The binder covers a patch of strands and loops on a putative glyoxalase/bleomycin resistance protein/dioxygenase from Actinomycetes. This surface is largely hydrophobic, with a few charged residues and a loop bearing a tryptophan and two prolines. The 79-residue minibinder meets it with two helices and their connecting loop.

Target sequence: MSTITDIRTVGITTADQDKAIAFYRDTLGFDVRLDVDGPTRWIEVAPPGGGVSLALEAGDRPTGEISETGIRFTVPDAAAERDALSSGGVSVGELLRWPGVPPMFTFDDPDGNRFVIIEQAS

Starting binder: GKEEEKKIERLLKQLEEAIDEFEEKVKKGELKGLKKVQGNYLLKATEKLILEAKGIKNKKAVKEIKKLKKRLEEIVKNN

Predicted structure:
């Protein structure tokens, strides 16, 4: 039996850590849980009250390249979330609605990291 | 009952239409990374409908829905 208790953090790559912090904090409303200097700068952000964090790791992100992260966020109202993100200038995909399937859409952060937002099942 | 049969037939048509739209969006590259997650939710809806059709012993509907499931699995598998 494994002794693993949690997924602690998931790394994503950003070309500009300050710009990434501003996006996750100011646009998505995430908490900046860690921002520690050292040989490399270590940054973790997460939704308020959430357990798993995103590590915003410095690295190359070619302009225009899309990286599908496989990370999926939950929201109570996907249409409202999509409207808010779009109004804030975020690149969003089409809101998909099919019978028996939660509403969902994609968005890209400033580095082209692609996420999925899925509405909480009712 | 006849109401349960009508419900299954209505849901079958809706599922087929959703799979048609899903396939078209996959072919056009319009899902932008939603193929796997949408496909898996559609598969769950397909499995649920198979169980409902089995519950009312509608073997014809079960056979038709299983064809939709196989088609959907191939769409999700192919990139």
């Amino acid at each position: 039996m494994s002794t693993i208790t949690d997924i602690r953090t998931v790394g994503i790559t950003t070309a500009d850590q300050d710009k990434a912090i501003a996006f996750y904090r100011d646009t998505l409303g995430f908490d900046v849980r860690l921002d520690v200097d050292g040989p490399t700068r270590w940054i973790e952000v997460a939704p308020p009250g959430g357990g798993v964090s995103l590590a915003l790791e410095a690295g190359d992100r070619p302009t225009g390249e899309i990286s599908e992260t496989g990370i999926r966020f939950t929201v109570p109202d996907a249409a409202a979330e999509r409207d808010a993100l779009s109004s804030g200038g975020v690149s969003v995909g089409e809101l998909l609605r099919w019978p028996g399937v939660p509403p969902m859409f994609t968005f890209d952060d400033p580095d082209g990291n692609r996420f999925v937002i899925i509405e909480q099942a009712s | 009952g006849k109401e349960e049969e009508k419900k299954i037939e209505r849901l079958l048509k809706q599922l087929e239409e959703a799979i048609d739209e899903f396939e078209e969006k996959v072919k056009k590259g319009e899902l932008k990374g939603l193929k796997k997650v949408q496909g898996n939710y559609l598969l769950k809806a397909t499995e649920k409908l198979i169980l409902e059709a089995k519950g009312i012993k509608n073997k014809k509907a079960v056979k038709e829905i299983k064809k939709l499931k196989k088609r959907l699995e191939e769409i999700v598998k192919n990139n």

Every structure and outcome here comes from computation, and none was measured. Each mutant is made from the running best, initially the starting binder, and its substitutions carry forward only if it ranks higher.

## Mutant 1

Problem: Binder Glu21, in the first helix, lies against target Trp98 and hydrogen-bonds to it. What does Glu21→Lys do?

Solution: The substitution is predicted to be neutral, so the starting design stays. Lysine loses the hydrogen bond but still rests on the tryptophan, which may be enough in this design.

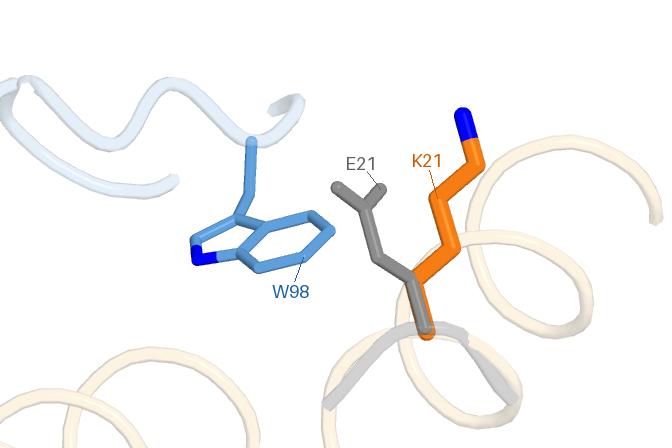
Glu21→Lys beside target Trp98, with the old side chain gray, the new one orange and target residues blue. Here and below, any dashes link polar atoms that lie close in one sampled model; the description keeps to bonds found in a majority of the models.

## Mutant 2

Problem: Binder Lys25 forms a salt bridge with target Glu94 and touches Leu96, while binder Leu42 contacts target Trp98 and Val101. How do Lys25→Arg and Leu42→Ile fare together?

Solution: Predicted affinity falls, and the binder cannot be placed reliably. Charge and hydrophobicity are preserved, so side-chain shape may be responsible, at either position or both.

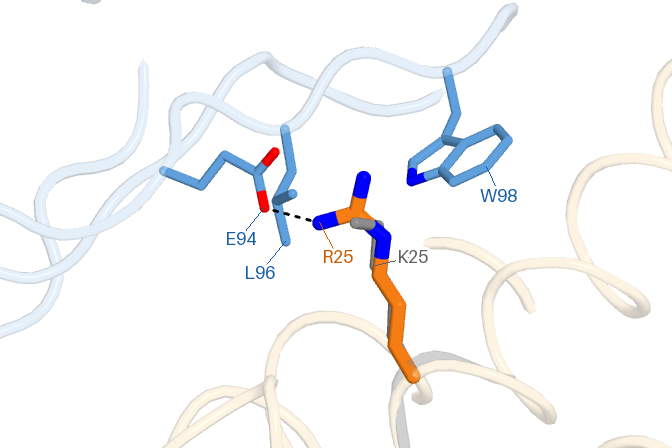
Lys25→Arg with target Glu94, Leu96 and Trp98.

## Mutant 3

Problem: Binder Leu49, in the second helix, has no consistent contact with the target. What follows from Leu49→Tyr?

Solution: The mutant ranks higher and becomes the running best. Tyrosine lies against target Pro99 and hydrogen-bonds to the backbone of Gly100. Binder Ala45 also meets that glycine, while binder Lys32 leaves target Arg114. The longer, hydroxyl-tipped side chain probably helps by reaching a loop that leucine could not.

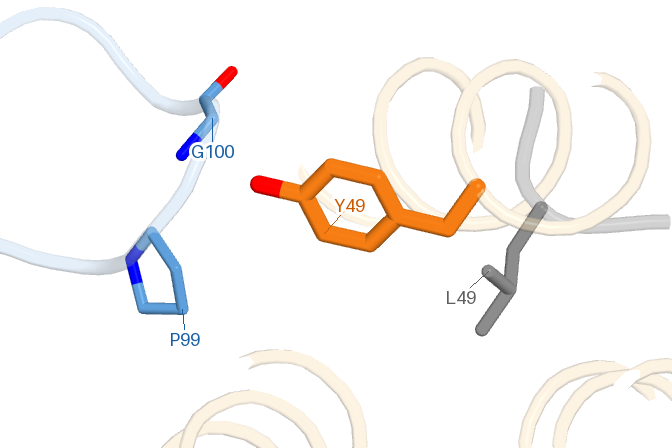
Leu49→Tyr with target Pro99 and Gly100.

## Mutant 4

Problem: Binder Leu42 sits against target Trp98 and Val101, and binder Tyr49 engages target Pro99 and Gly100. What happens with Leu42→Asp and Tyr49→Phe?

Solution: The pair scores far below the running best and yields no trustworthy arrangement of the complex. Aspartate would bring a charge to a hydrophobic surface, and phenylalanine lacks the hydrogen-bonding hydroxyl. Either could contribute.

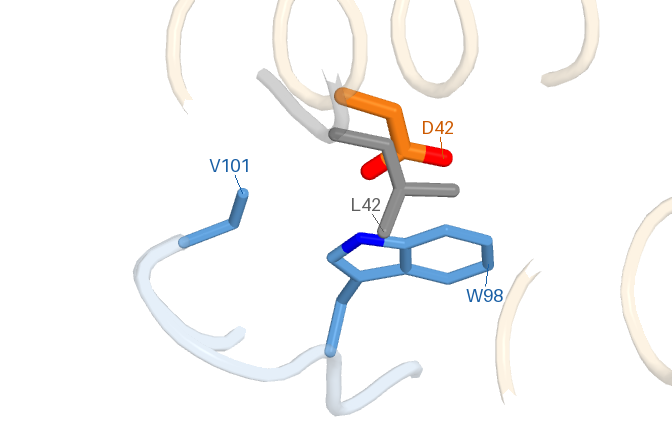
Leu42→Asp with target Trp98 and Val101.

## Mutant 5

Problem: Binder Glu21 hydrogen-bonds to target Trp98 near the like-charged Glu94, and binder Gln38 touches target Leu96, Trp98 and Met104. What is the effect of Glu21→Lys with Gln38→Leu?

Solution: The ranking hardly moves, and neither is kept. Lysine stays on target Trp98, while leucine touches Trp98, Val101 and Met104 but misses Leu96. Among other shifts, binder Lys25 gains the tryptophan, binder Ala18 loses it, and binder Tyr49 loses its hydrogen bond. Gains and losses may cancel.

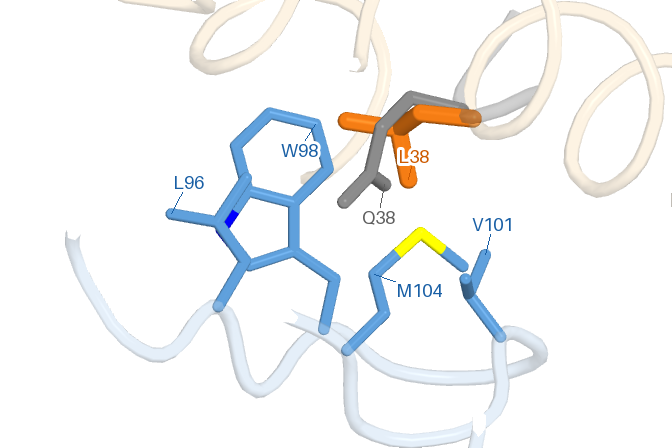
Gln38→Leu with target Leu96, Trp98, Val101 and Met104.

## Mutant 6

Problem: Binder Leu42 rests on target Trp98 and Val101. How does Leu42→Lys compare?

Solution: It is predicted to be deleterious, and the binder's position becomes uncertain. This single substitution shows that position 42 matters in itself, probably because its nonpolar partners cannot compensate a charge for lost water. The earlier isoleucine and aspartate mutants are consistent with a preference for leucine, though each carried another change.

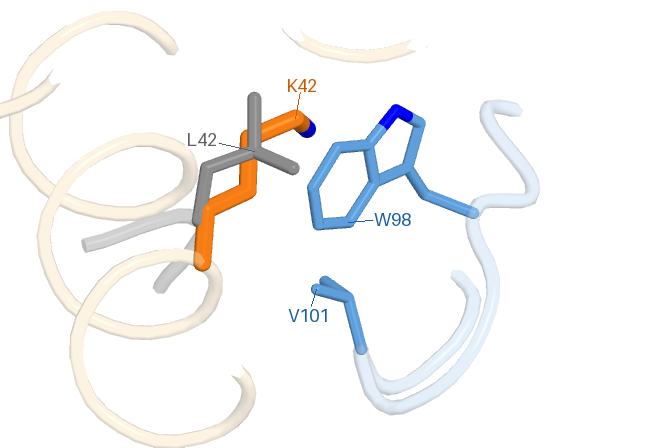
Leu42→Lys with target Trp98 and Val101.

## Mutant 7

Problem: Binder Glu21 bonds to target Trp98, and binder Leu34 lies on the target's strands at Met104, Thr106 and Val116. Where do Glu21→Leu and Leu34→Phe leave the design?

Solution: Predicted affinity falls steeply, with no dependable placement from which to read contacts. Leucine cannot make glutamate's hydrogen bond, and phenylalanine may be too bulky against the strands, but their effects cannot be separated.

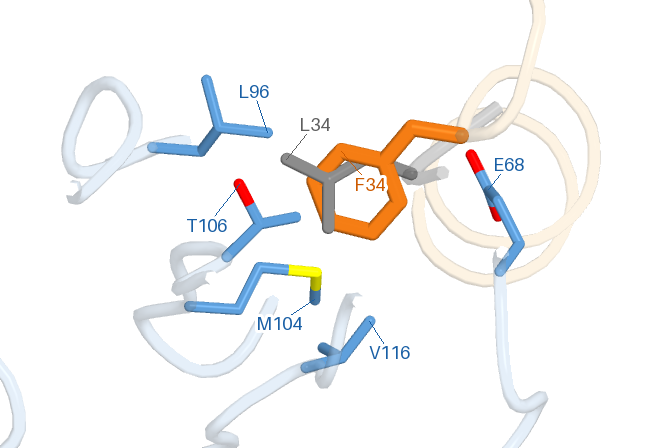
Leu34→Phe with target Glu68, Leu96, Met104, Thr106 and Val116.

## Mutant 8

Problem: Binder Glu21 both touches and hydrogen-bonds to target Trp98, close to Glu94. Does Glu21→Asp, one carbon shorter, make a difference?

Solution: The mutant ranks lower, and its docking is unresolved. Aspartate may keep the repulsion from target Glu94 while lacking the reach to lie along the tryptophan, as glutamate and lysine can.

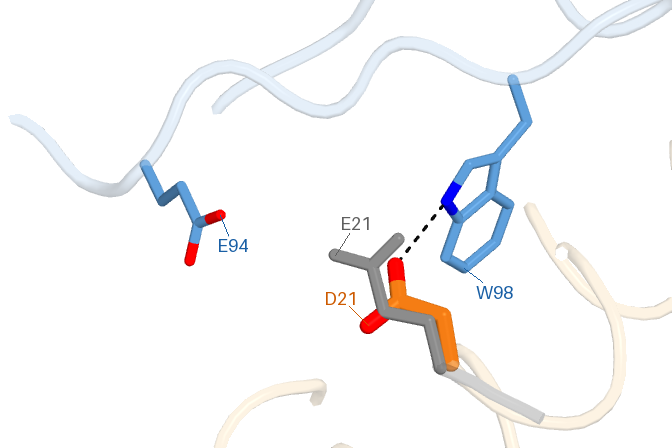
Glu21→Asp with target Glu94 and Trp98.

## Mutant 9

Problem: Binder Ala18 touches target Trp98, and binder Tyr41 covers target Val101, Pro102 and Met104. What comes of Ala18→Thr with Tyr41→Glu?

Solution: Predicted affinity is about level, so the running best stands. Threonine keeps the tryptophan contact, and glutamate keeps target Val101 and Pro102 but not Met104. Binder Lys25 reaches the tryptophan, while binder Gly33 and Tyr49 lose hydrogen bonds. Both substituted positions appear tolerant, perhaps because most of their packing survives.

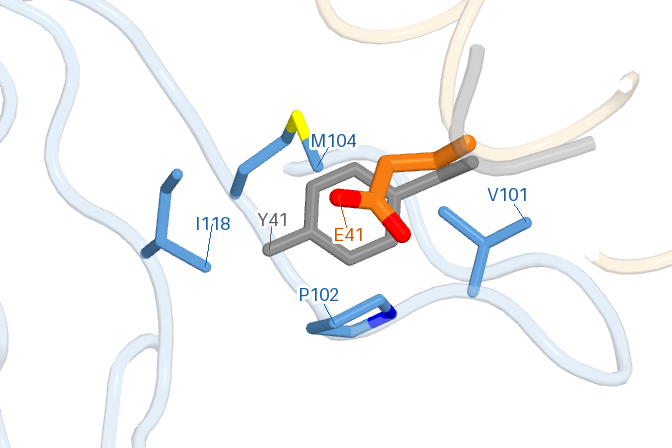
Tyr41→Glu with target Val101, Pro102, Met104 and Ile118.

## Mutant 10

Problem: Binder Gln38 sits among target Leu96, Trp98 and Met104. How does Gln38→Met fare?

Solution: Predicted affinity rises, and the substitution is carried forward. Methionine retains those partners and adds target Val101. A flexible nonpolar chain probably suits this hollow better than an amide does. The branched leucine, tried alongside Glu21→Lys, reached the valine but gave up target Leu96.

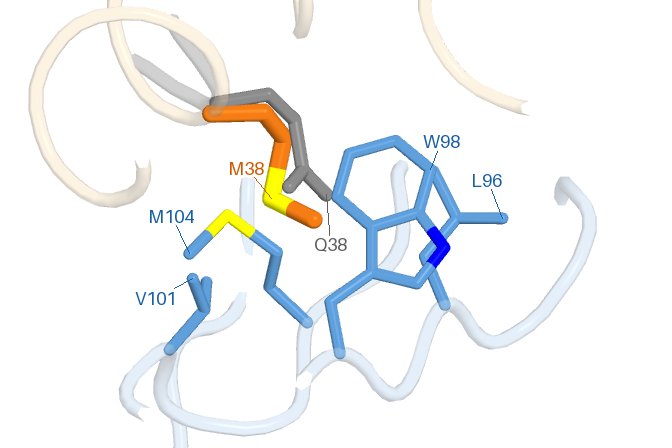
Gln38→Met with target Leu96, Trp98, Val101 and Met104.

## Mutant 11

Problem: Binder Glu30, in the connecting loop, now has no lasting target contact, and binder Val37 touches target Met104. What do Glu30→Gly and Val37→Leu do together?

Solution: They score about the same as the running best and are set aside. Leucine reaches target Arg72 as well as Met104, but binder Leu34 loses that methionine, possibly offsetting the gain.

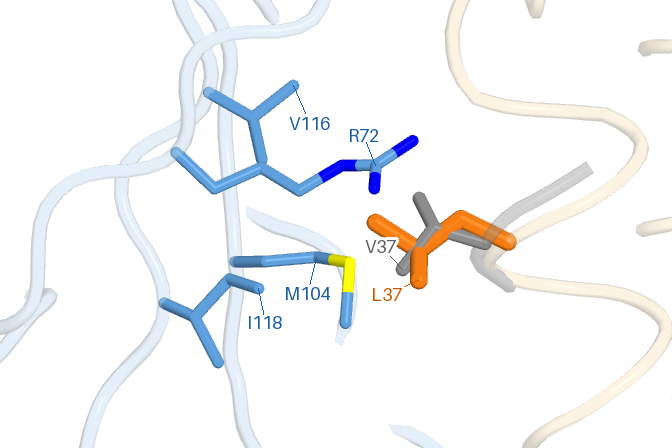
Val37→Leu with target Arg72, Met104, Val116 and Ile118.

## Mutant 12

Problem: Binder Gln14 only grazes target Pro99. What does Gln14→Glu change?

Solution: The prediction is neutral, and glutamine stays. Glutamate settles more fully against the proline, but that ring offers no partner for a charge, which may explain why little changes.

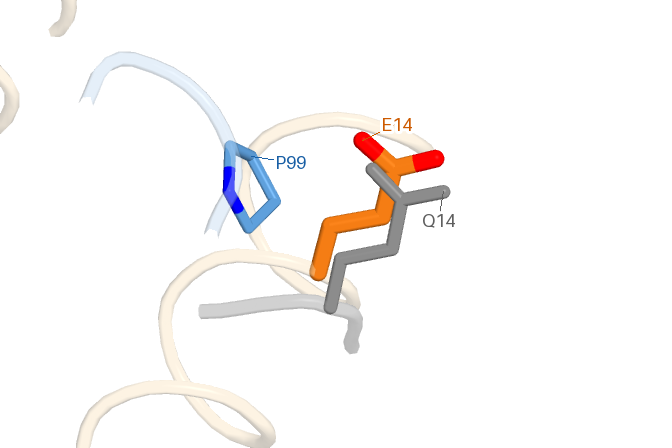
Gln14→Glu with target Pro99.

## Mutant 13

Problem: Binder Lys35 makes no persistent target contact, while binder Val37 touches target Met104. How does Lys35→Phe with Val37→Leu rank?

Solution: It scores above the running best and replaces it. Leucine again spans target Arg72 and Met104, while phenylalanine finds no regular partner. Val37→Leu brought no gain when paired with Glu30→Gly, which hints that phenylalanine matters, although the contacts do not explain how.

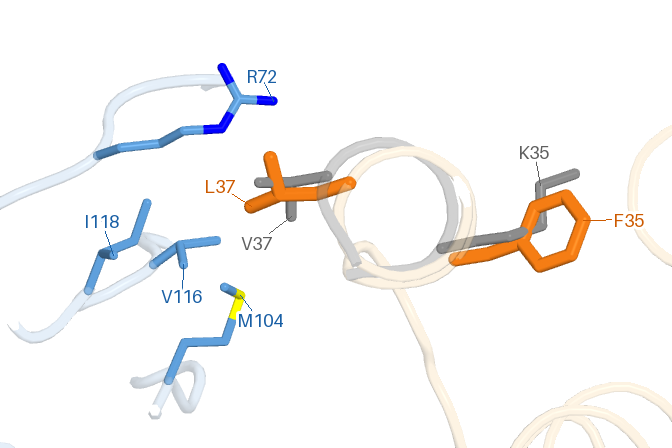
Val37→Leu and Lys35→Phe with target Arg72, Met104, Val116 and Ile118.

## Mutant 14

Problem: Binder Glu21 still lies against target Trp98 and bonds to it, near Glu94. What does Glu21→Lys do in the current design?

Solution: Here it is predicted to be deleterious, and glutamate stays. Lysine only brushes the tryptophan, binder Lys25 loses target Leu96, and binder Tyr49 comes off target Pro99. In the earlier neutral mutants lysine kept its packing, so its tolerance seems to depend on the surrounding residues.

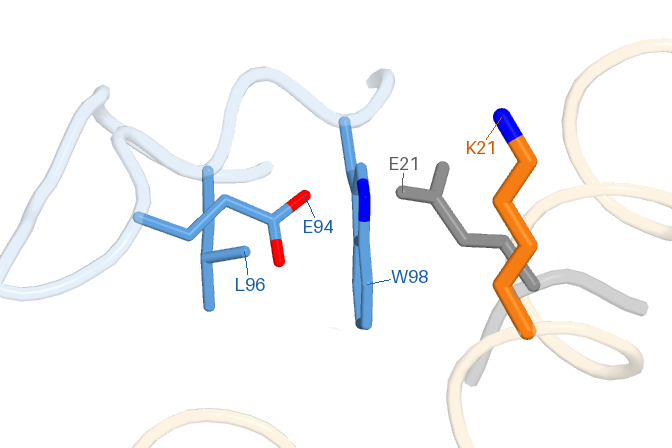
Glu21→Lys with target Glu94, Leu96 and Trp98.

## Mutant 15

Problem: Binder Glu30 remains without a stable partner on the target. What is the effect of Glu30→Gly alone?

Solution: The substitution is predicted to be beneficial and is kept. Glycine has no stable partner either, but binder Leu15, Glu21 and Leu34 gain target Pro99, Leu96 and Phe105, respectively. Binder Ala18, Lys25 and Gly33 lose their respective contacts with target Pro99, Leu96 and Glu68. A more flexible loop may let the helices resettle. This design differs from mutant 11 only by Lys35→Phe, further supporting a role for that phenylalanine.

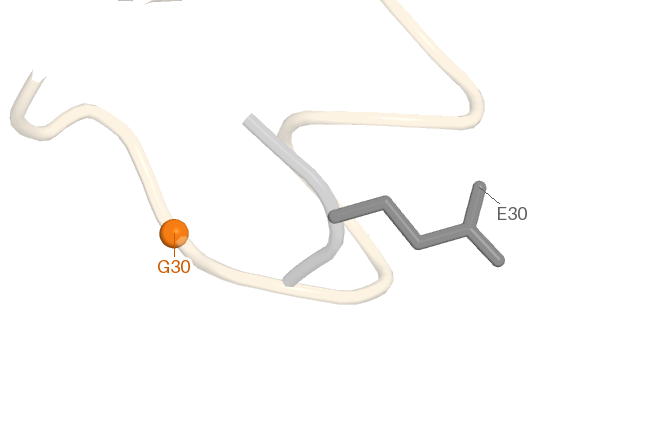
Glu30→Gly, with the old binder laid onto the new pose and no target residue near enough to draw.

## Mutant 16

Problem: Binder Phe22 rests against target Trp98. How does Phe22→Ile compare?

Solution: The mutant ranks lower and is dropped. Isoleucine still touches the tryptophan, and binder Leu11, Leu34 and Met38 gain contacts. However, binder Glu21 leaves target Leu96, and binder Lys25 loses its salt bridge to target Glu94. The aromatic ring may seat the first helix better than a smaller, branched side chain.

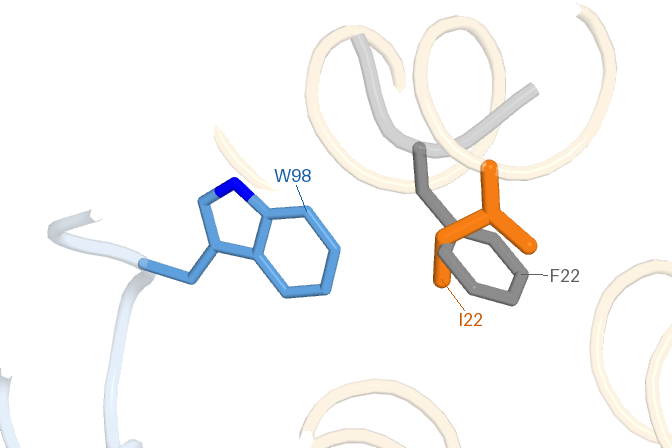
Phe22→Ile with target Trp98.

## What the target wants

The overall best is mutant 15, carrying Glu30→Gly, Lys35→Phe, Val37→Leu, Gln38→Met and Leu49→Tyr. It ranks far higher than the start, and its interface is predicted with confidence.

Final binder: GKEEEKKIERLLKQLEEAIDEFEEKVKKGGLKGLFKLMGNYLLKATEKYILEAKGIKNKKAVKEIKKLKKRLEEIVKNN

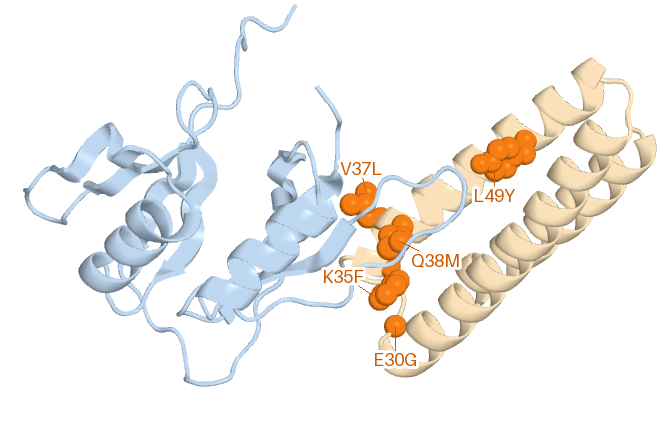
The final complex, with the target pale blue, the binder pale orange and side chains that differ from the start as orange spheres.

The predictions favor a binder that surrounds target Trp98 with well-fitted, mostly nonpolar side chains: an aromatic ring at position 22, methionine at 38 and leucine at 42. Binder Phe35 joins them in the final complex, touching target Leu96 and Trp98. On the strands, binder Leu34 covers target Met104, Phe105, Thr106 and Val116, while binder Leu37 meets target Arg72, Met104 and Ile118.

The favored polar contacts are hydrogen bonds from binder Glu21 to target Trp98 and from binder Tyr49 to the backbone of target Gly100, plus a salt bridge from binder Lys25 to target Glu94. Glycine suits binder position 30 once Phe35 and Leu37 are present, and positions 14, 18 and 41 tolerate the changes tried.

The predictions argue against charge at binder position 42, isoleucine at 22, and aspartate or, in the later design, lysine at 21. Arginine at 25, phenylalanine at 34 or 49, leucine at 21 and isoleucine at 42 also merit caution, though each was tried only as part of a pair.